The starting design is a 126-residue nanobody (VHH) directed at a DUF3263 domain-containing protein from Kocuria. Residues are numbered sequentially along each chain, not by an antibody scheme.

Target sequence: MPEEAVPGQDVPGQDVPGQDVPGEEPPAGGLDETDRRILAIENMQWKYQGAKEMEIRRRLGLSPTRYYQRLNVLIDTRAALEHDPMLVDRLRRQRGDLT

Starting nanobody: QVQLVESGGGLVQAGGSLRLSCAVSGRIFSNDFLGWFRQAPGKEREFVATIVWNVDFDLYADSVKGRFTISRDTAKNMVFLQMNSLKIEDTALYYCAVARPPHGINPGDPSDYDYWGQGTQVTVSS

Here is the predicted structure of the unmutated complex.
Amino acid sequence: MPEEAVPGQDVPGQDVPGQDVPGEEPPAGGLDETDRRILAIENMQWKYQGAKEMEIRRRLGLSPTRYYQRLNVLIDTRAALEHDPMLVDRLRRQRGDLT
Amino acid sequence: QVQLVESGGGLVQAGGSLRLSCAVSGRIFSNDFLGWFRQAPGKEREFVATIVWNVDFDLYADSVKGRFTISRDTAKNMVFLQMNSLKIEDTALYYCAVARPPHGINPGDPSDYDYWGQGTQVTVSS
């Protein structure tokens, strides 16, 4: 598999409406597909952290550092909370936000 | 509550293909895992594949990787299993099932799945 794949989302950050492609399905409360995949990965039990990190790299193209940085931002969003409230609550507690 | 009805099983020669369908009724959440399991006579139920309902994320048993494809159509409340390059050892009763977090899911563990269909028989002949 070539390693040169470039995401097609490098469009400049103008404040124009970003709905140029007719949606095959509506946005899930503002979560993109990568964020939904992150939450799915977090809903799984992983026997080994190395296996989790391998699947993260293979499926998402993210290093573990970038994955957890993105996860940390994601679980603070209302969209993630609406998508999976029990998971988000658990992840926030593990981070130390809720006691 | 969720109800699942499998269909599309049958008799097929080795090397052939078959497509299973699972009609889902009732409430399905975006983060639910919908899986296919199979059980051959005298054996325990084994994991085949799973997909998250409203996420493009799937997993496969090693024995079926590259040959089977799980998919779903959320508008029609359907889950599918496309089975290619079938082998005699794929002969089994195939079940559709749903696992619902609140806790971490082991997608390969039947005890983590709360709802099950009745199964559809797949028989692969030489």

The nanobody's CDR2 lies against the target's helical residues E33, R36, R37, A40, I41 and R59. CDR3 follows the target's N43 to Q45 and reaches M86, while CDR1 meets D84. All three loops touch the target's M44. Every structure and binding effect described here is computed, and none is measured.

## Trial 1: I105->V

The binder's I105, in CDR3, makes backbone-to-backbone hydrogen bonds with the target's N43 and Q45. Applied to the running best, I105->V is predicted to be binding-neutral, and it is not kept. The pose shifts but the bonds persist, probably because valine, branched at the beta carbon like isoleucine, supports a similar backbone shape.

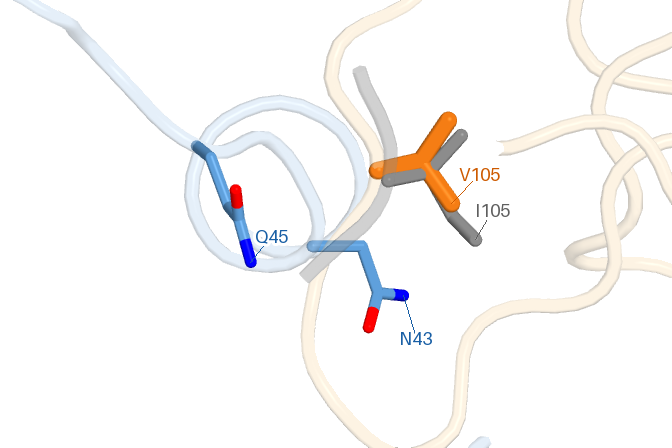
I105->V beside target N43 and Q45, with the old side chain gray, the new one orange and target residues blue. Dashes in these pictures mark polar contacts in a single prediction; the description keeps to bonds found in a majority of the models.

## Trial 2: N106->D

The next mutation is N106->D, at a CDR3 residue that only grazes the target's Q45. Predicted binding holds, and N106 stays. Aspartate is just as peripheral, and a new hydrogen bond from the binder's G104 backbone to Q45 brings no evident benefit.

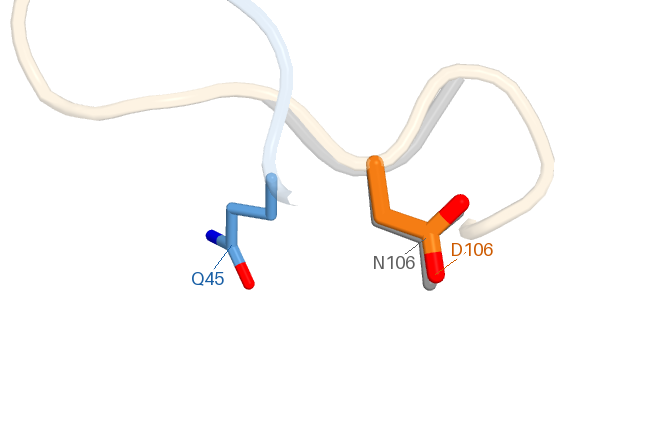
N106->D with target Q45.

## Trial 3: G104->K

The binder's G104, in CDR3, has slight contact with the target's N43 and Q45. Our model estimates that G104->K boosts binding, and it joins the running best. Lysine lies against the target's M44, Q45 and R90 in a shifted pose, while the binder's F57 loses touch with A40. The long side chain likely covers surface that glycine leaves bare, outweighing the positive charge it brings near R90.

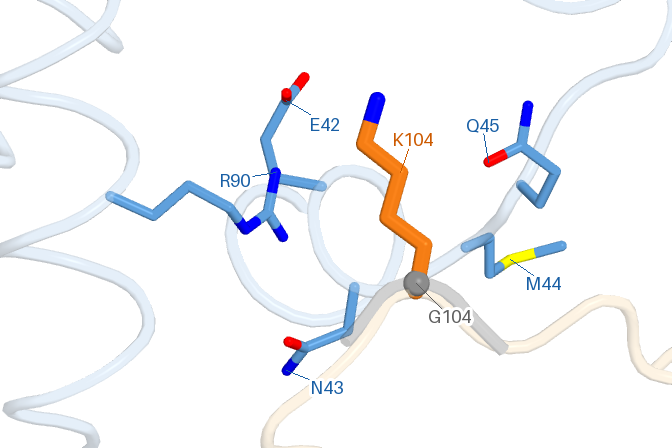
G104->K among target E42, N43, M44, Q45 and R90.

## Trial 4: V55->I

The binder's V55, in CDR2, rests against the target's R36 and R37. Applied to the running best, V55->I strongly disfavors predicted binding and is dropped. Isoleucine also reaches the target's E33, and the binder's F57 gains contact with R37, but its D56 loses its backbone hydrogen bond and packing with E33. The site appears so closely fitted to valine that even one extra carbon disturbs the neighboring residue.

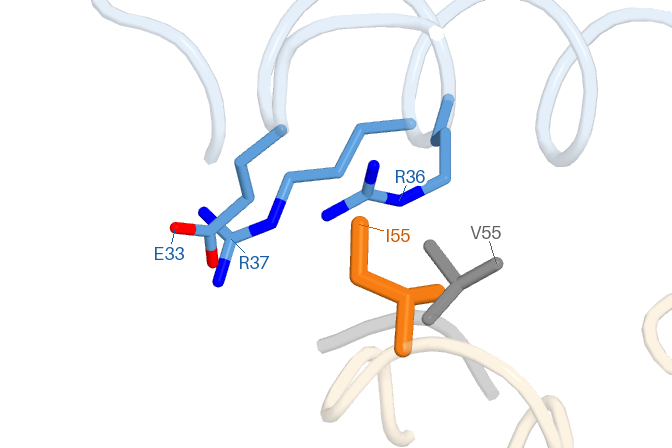
V55->I near target E33, R36 and R37, with the old binder laid onto the new pose.

## Trial 5: F57->N

F57->N replaces a CDR2 ring that sits on the target's I41, M44 and R59. Predicted binding worsens sharply, so F57 stays. The model cannot place the variant with confidence. A small polar amide is presumably a poor substitute for a broad ring over this largely nonpolar patch.

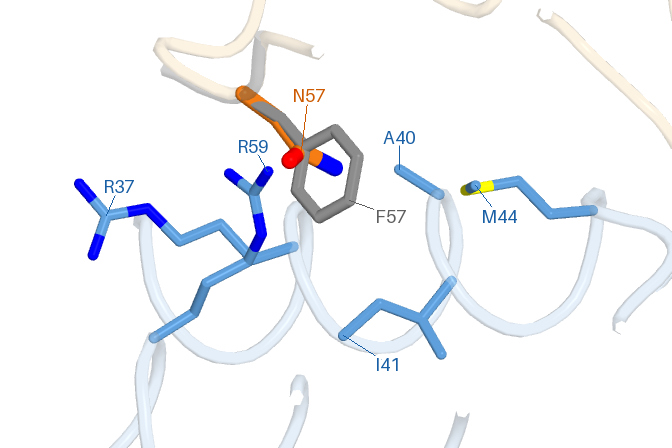
F57->N laid onto the earlier design's pose, with target R37, A40, I41, M44 and R59.

## Trial 6: D58->E

The binder's D58, in CDR2, hydrogen-bonds to the target's R59 through its backbone. Our model estimates that D58->E leaves binding about the same, and it is not adopted here. The bond survives, as suits one that needs no particular side chain. Elsewhere the binder's V52 settles against the target's A40, while its D56 gives up its packing and salt bridge with R37.

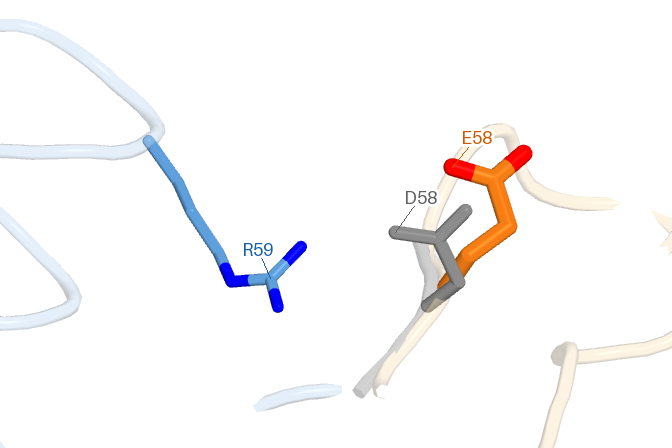
D58->E with target R59.

## Trial 7: V55->N/L59->A

In CDR2, V55 contacts the target's R36 and R37, and L59 leans on its M44. Applied to the running best, V55->N/L59->A heavily disfavors computed binding, and neither mutation is kept. No reliable pose emerges. Both changes remove nonpolar surface, but this trial cannot divide the blame between them.

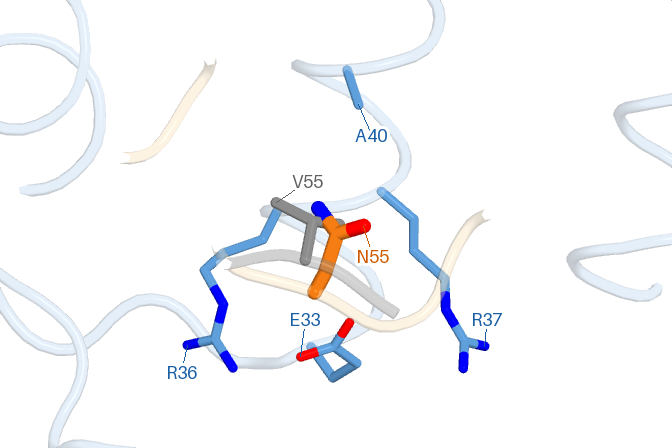
V55->N laid onto the earlier design's pose, with target E33, R36, R37 and A40.

## Trial 8: F57->L

F57->L again replaces the binder's ring over the target's I41, M44 and R59. Predicted binding worsens, and the mutation is discarded. Leucine holds M44 and R59 but misses I41. The pose shifts, adding a salt bridge from the binder's D58 to R59, among other contacts, while its N31 and D56 lose packing on the target's H83 and E33. Leucine does less harm than asparagine, which suggests that both nonpolar character and breadth matter here.

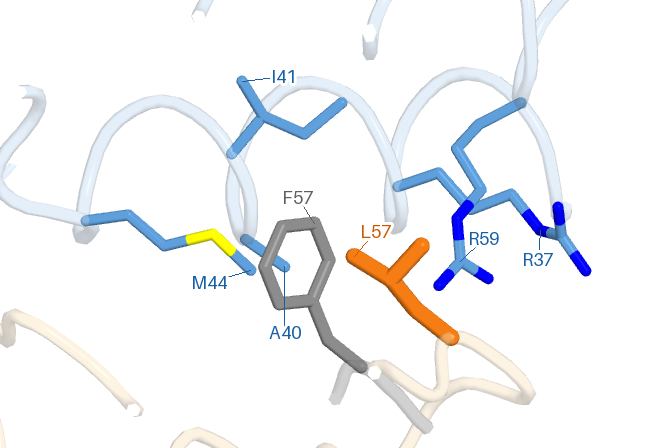
F57->L with target R37, A40, I41, M44 and R59.

## Trial 9: N54->R

The binder's N54, in CDR2, just brushes the target's R36. Our model estimates that N54->R greatly diminishes binding, so N54 remains. The variant has no dependable placement. A long positive side chain may be unwelcome near R36, or asparagine may help shape the loop.

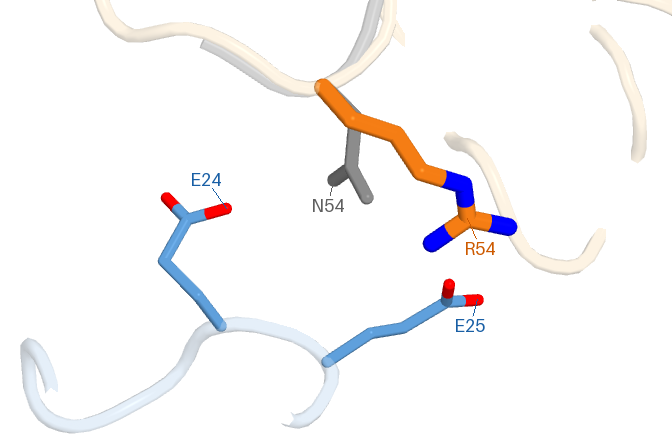
N54->R laid onto the earlier design's pose, with target E24 and E25.

## Trial 10: V55->Q

This trial returns to the binder's V55, set against the target's R36 and R37. Applied to the running best, V55->Q is predicted to disfavor binding severely and is set aside. The model finds no convincing arrangement. Glutamine is longer and more polar than valine, and probably fits poorly against the hydrocarbon stems of the arginines.

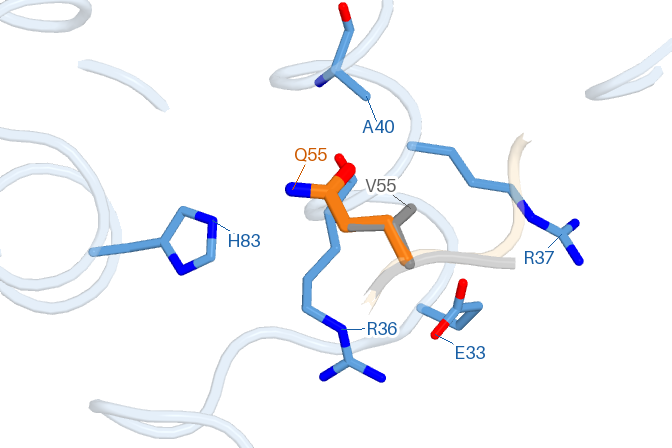
V55->Q laid onto the earlier design's pose, with target E33, R36, R37, A40 and H83.

## Trial 11: V52->H

V52->H alters a CDR2 residue at the edge of contact with the target's A40. Predicted binding falls steeply, and V52 is retained. The resulting pose is too uncertain to read. A bulkier, polar ring may crowd A40 or the binder's own loop, so light contact need not mean spare room.

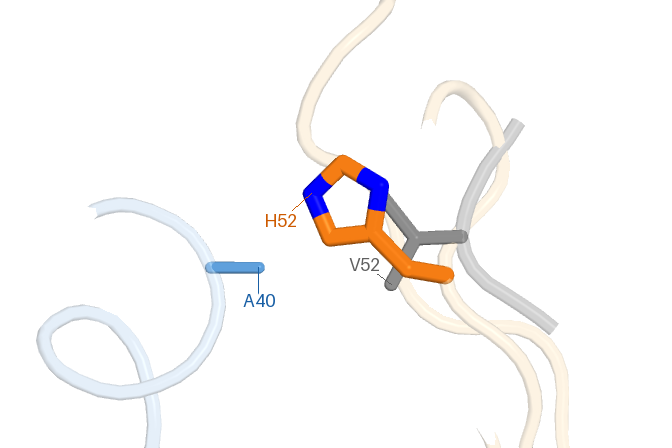
V52->H with target A40.

## Trial 12: V55->N

V55->N now comes alone, replacing the binder's valine beside the target's R36 and R37. Our model estimates that it diminishes binding drastically, and it is not carried forward. Again no trustworthy pose appears. This mutation is enough to account for the loss in trial 7, leaving the effect of L59->A unknown. Since isoleucine and glutamine also fare badly, the position seems to need both valine's size and its nonpolar character.

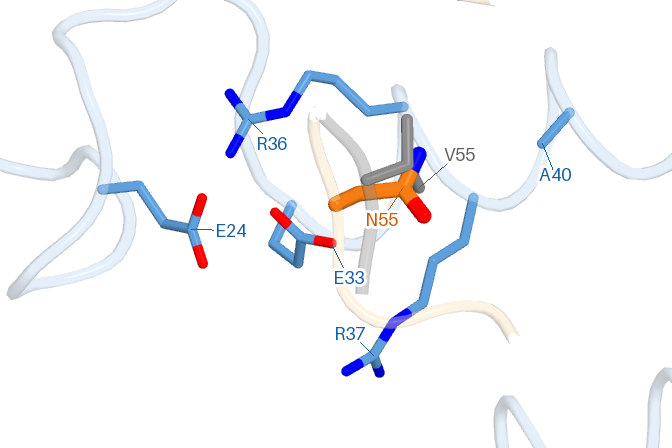
V55->N laid onto the earlier design's pose, with target E24, E33, R36, R37 and A40.

## Trial 13: N31->H/D58->E

In the running best, CDR1's N31 hydrogen-bonds to the target's H83 and D84 and lies against H83, while the binder's D58 backbone bonds to R59. Applied to this design, N31->H/D58->E favors predicted binding, and both mutations are kept.

In a shifted pose, H31 hydrogen-bonds to the H83 backbone and rests on D84. E58 keeps the bond to R59, and the binder's D56 again loses its packing and salt bridge with R37. Because D58->E alone is neutral, histidine is the likelier source of the gain, perhaps by combining a hydrogen bond with a flat packing surface. A joint effect remains possible.

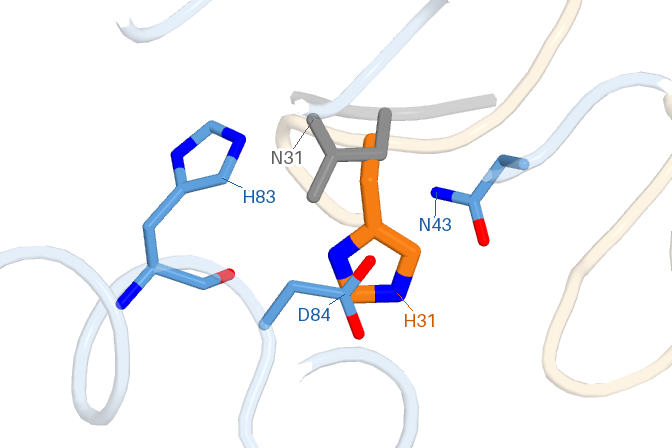
N31->H with target N43, H83 and D84.

## Trial 14: I105->L

I105->L changes the CDR3 residue whose backbone pairs with the target's N43 and Q45. Predicted binding worsens greatly, and I105 stays. The backbone bonds remain, but the pose moves and the binder's F33 loses contact with N43. These contacts hardly explain so large a loss. Since valine is tolerated in trial 1, beta branching, which leucine lacks, may help hold the loop in shape.

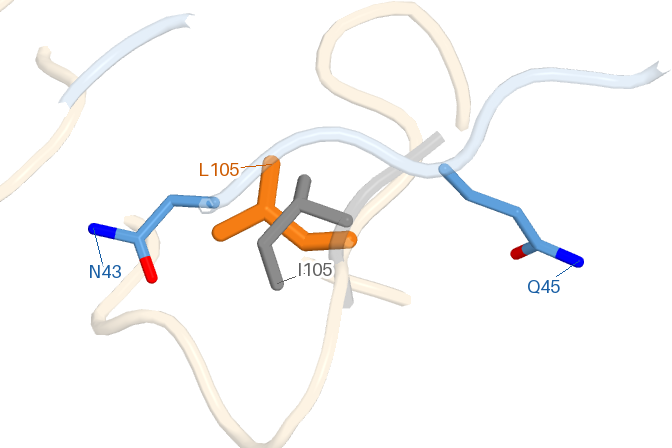
I105->L with target N43 and Q45.

## Trial 15: F33->W/D56->Y

CDR1's F33 lies against the target's N43 and M44. CDR2's D56 makes backbone hydrogen bonds to the target's E33 and R37, and touches E33 despite their like charges. Our model estimates that F33->W/D56->Y sharply diminishes binding, and both are dropped.

W33 contacts A40 and M44 but not N43, and Y56 keeps the backbone bonds without packing on E33. Removing the like-charge pairing does not rescue the shifted pose, nor do new contacts from the binder's N54 to H83 and F57 to A40. Either larger ring could be spoiling the fit.

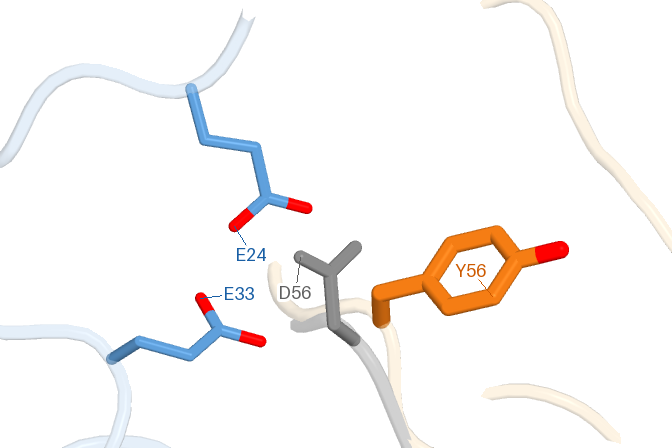
D56->Y near target E24 and E33, with the old binder laid onto the new pose.

## Trial 16: P102->Y

The binder's P102, in CDR3, sits against the target's M86. Applied to the running best, P102->Y favors computed binding and is carried forward. Tyrosine keeps the M86 contact, the pose adjusts, and the binder's F57 regains A40. Aromatic rings pair well with methionine, which may explain the gain, though removing proline could also let the loop settle differently.

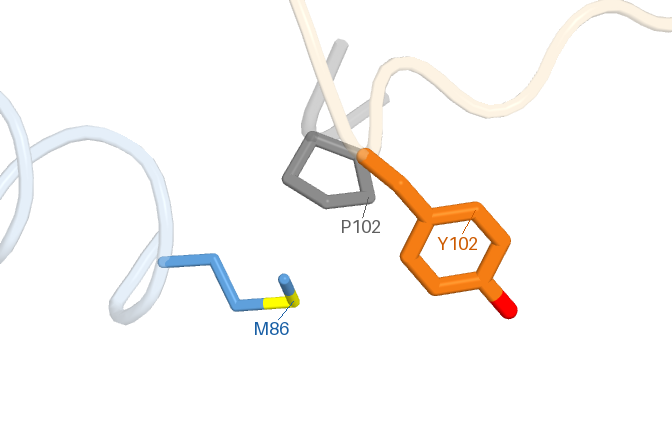
P102->Y with target M86.

## Trial 17: V55->E/K104->Y

V55->E/K104->Y replaces the binder's valine on the target's R36 and R37, and its lysine, which now lies along N43, M44 and Q45. Predicted binding deteriorates badly, and neither mutation is kept. The model settles on no credible pose, even though glutamate complements the arginines in charge. The earlier V55 results make glutamate a suspect, but the two effects cannot be separated.

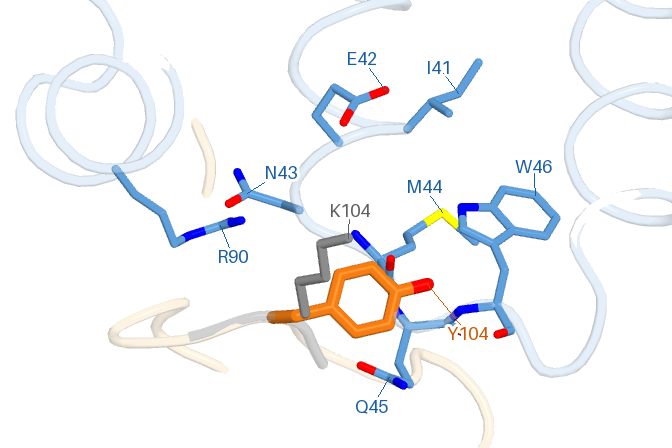
K104->Y laid onto the earlier design's pose, with target I41, E42, N43, M44, Q45, W46 and R90.

## Trial 18: F29->A

The binder's F29, in CDR1, has no persistent contact with the target. Our model estimates that F29->A leaves binding essentially unchanged, and the running best stands. Alanine makes no lasting contact either, consistent with a position outside the interface.

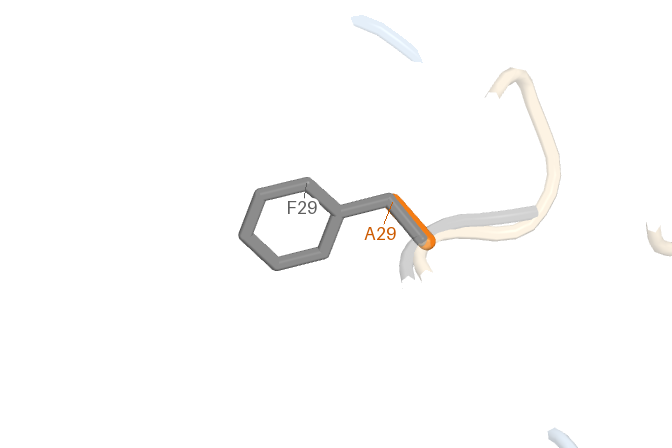
F29->A with the old binder laid onto the new pose and no target residue close enough to draw.

## The final design and what the target wants

The best design overall carries N31->H/D58->E/P102->Y/G104->K. Its predicted binding is far better than that of the start, and its interface is modelled with confidence.

Final nanobody: QVQLVESGGGLVQAGGSLRLSCAVSGRIFSHDFLGWFRQAPGKEREFVATIVWNVDFELYADSVKGRFTISRDTAKNMVFLQMNSLKIEDTALYYCAVARPYHKINPGDPSDYDYWGQGTQVTVSS

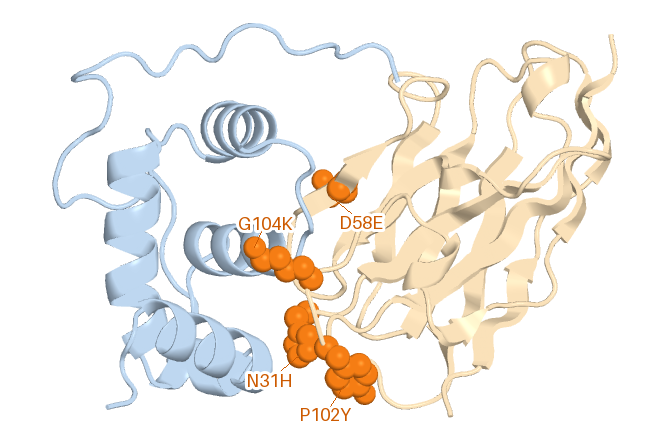
The final complex, with the target pale blue, the binder pale orange and side chains that differ from the start as orange spheres.

The predictions favor a closely fitted CDR2 against the target's helical face. Binder position 55 wants valine's compact, nonpolar side chain against R36 and R37, and position 57 wants a broad ring across R37, A40, I41, M44 and R59. The binder's F33, L59 and P107 also surround M44, though none is tested alone. Backbone hydrogen bonds come from binder positions 54, 56, 58 and 105. Position 58 accepts either acidic residue, while 105 appears to need beta branching.

The predicted gains come from larger side chains in CDR1 and CDR3: lysine at 104 along the target's N43 to Q45, tyrosine at 102 on M86, and probably histidine at 31 against H83 and D84. The predictions argue against larger or polar residues at 55, smaller ones at 57, histidine at 52, arginine at 54, leucine at 105, and enlarging 33 and 56 together. Overall, they favor preserving the shape of CDR2 and adding contact around it.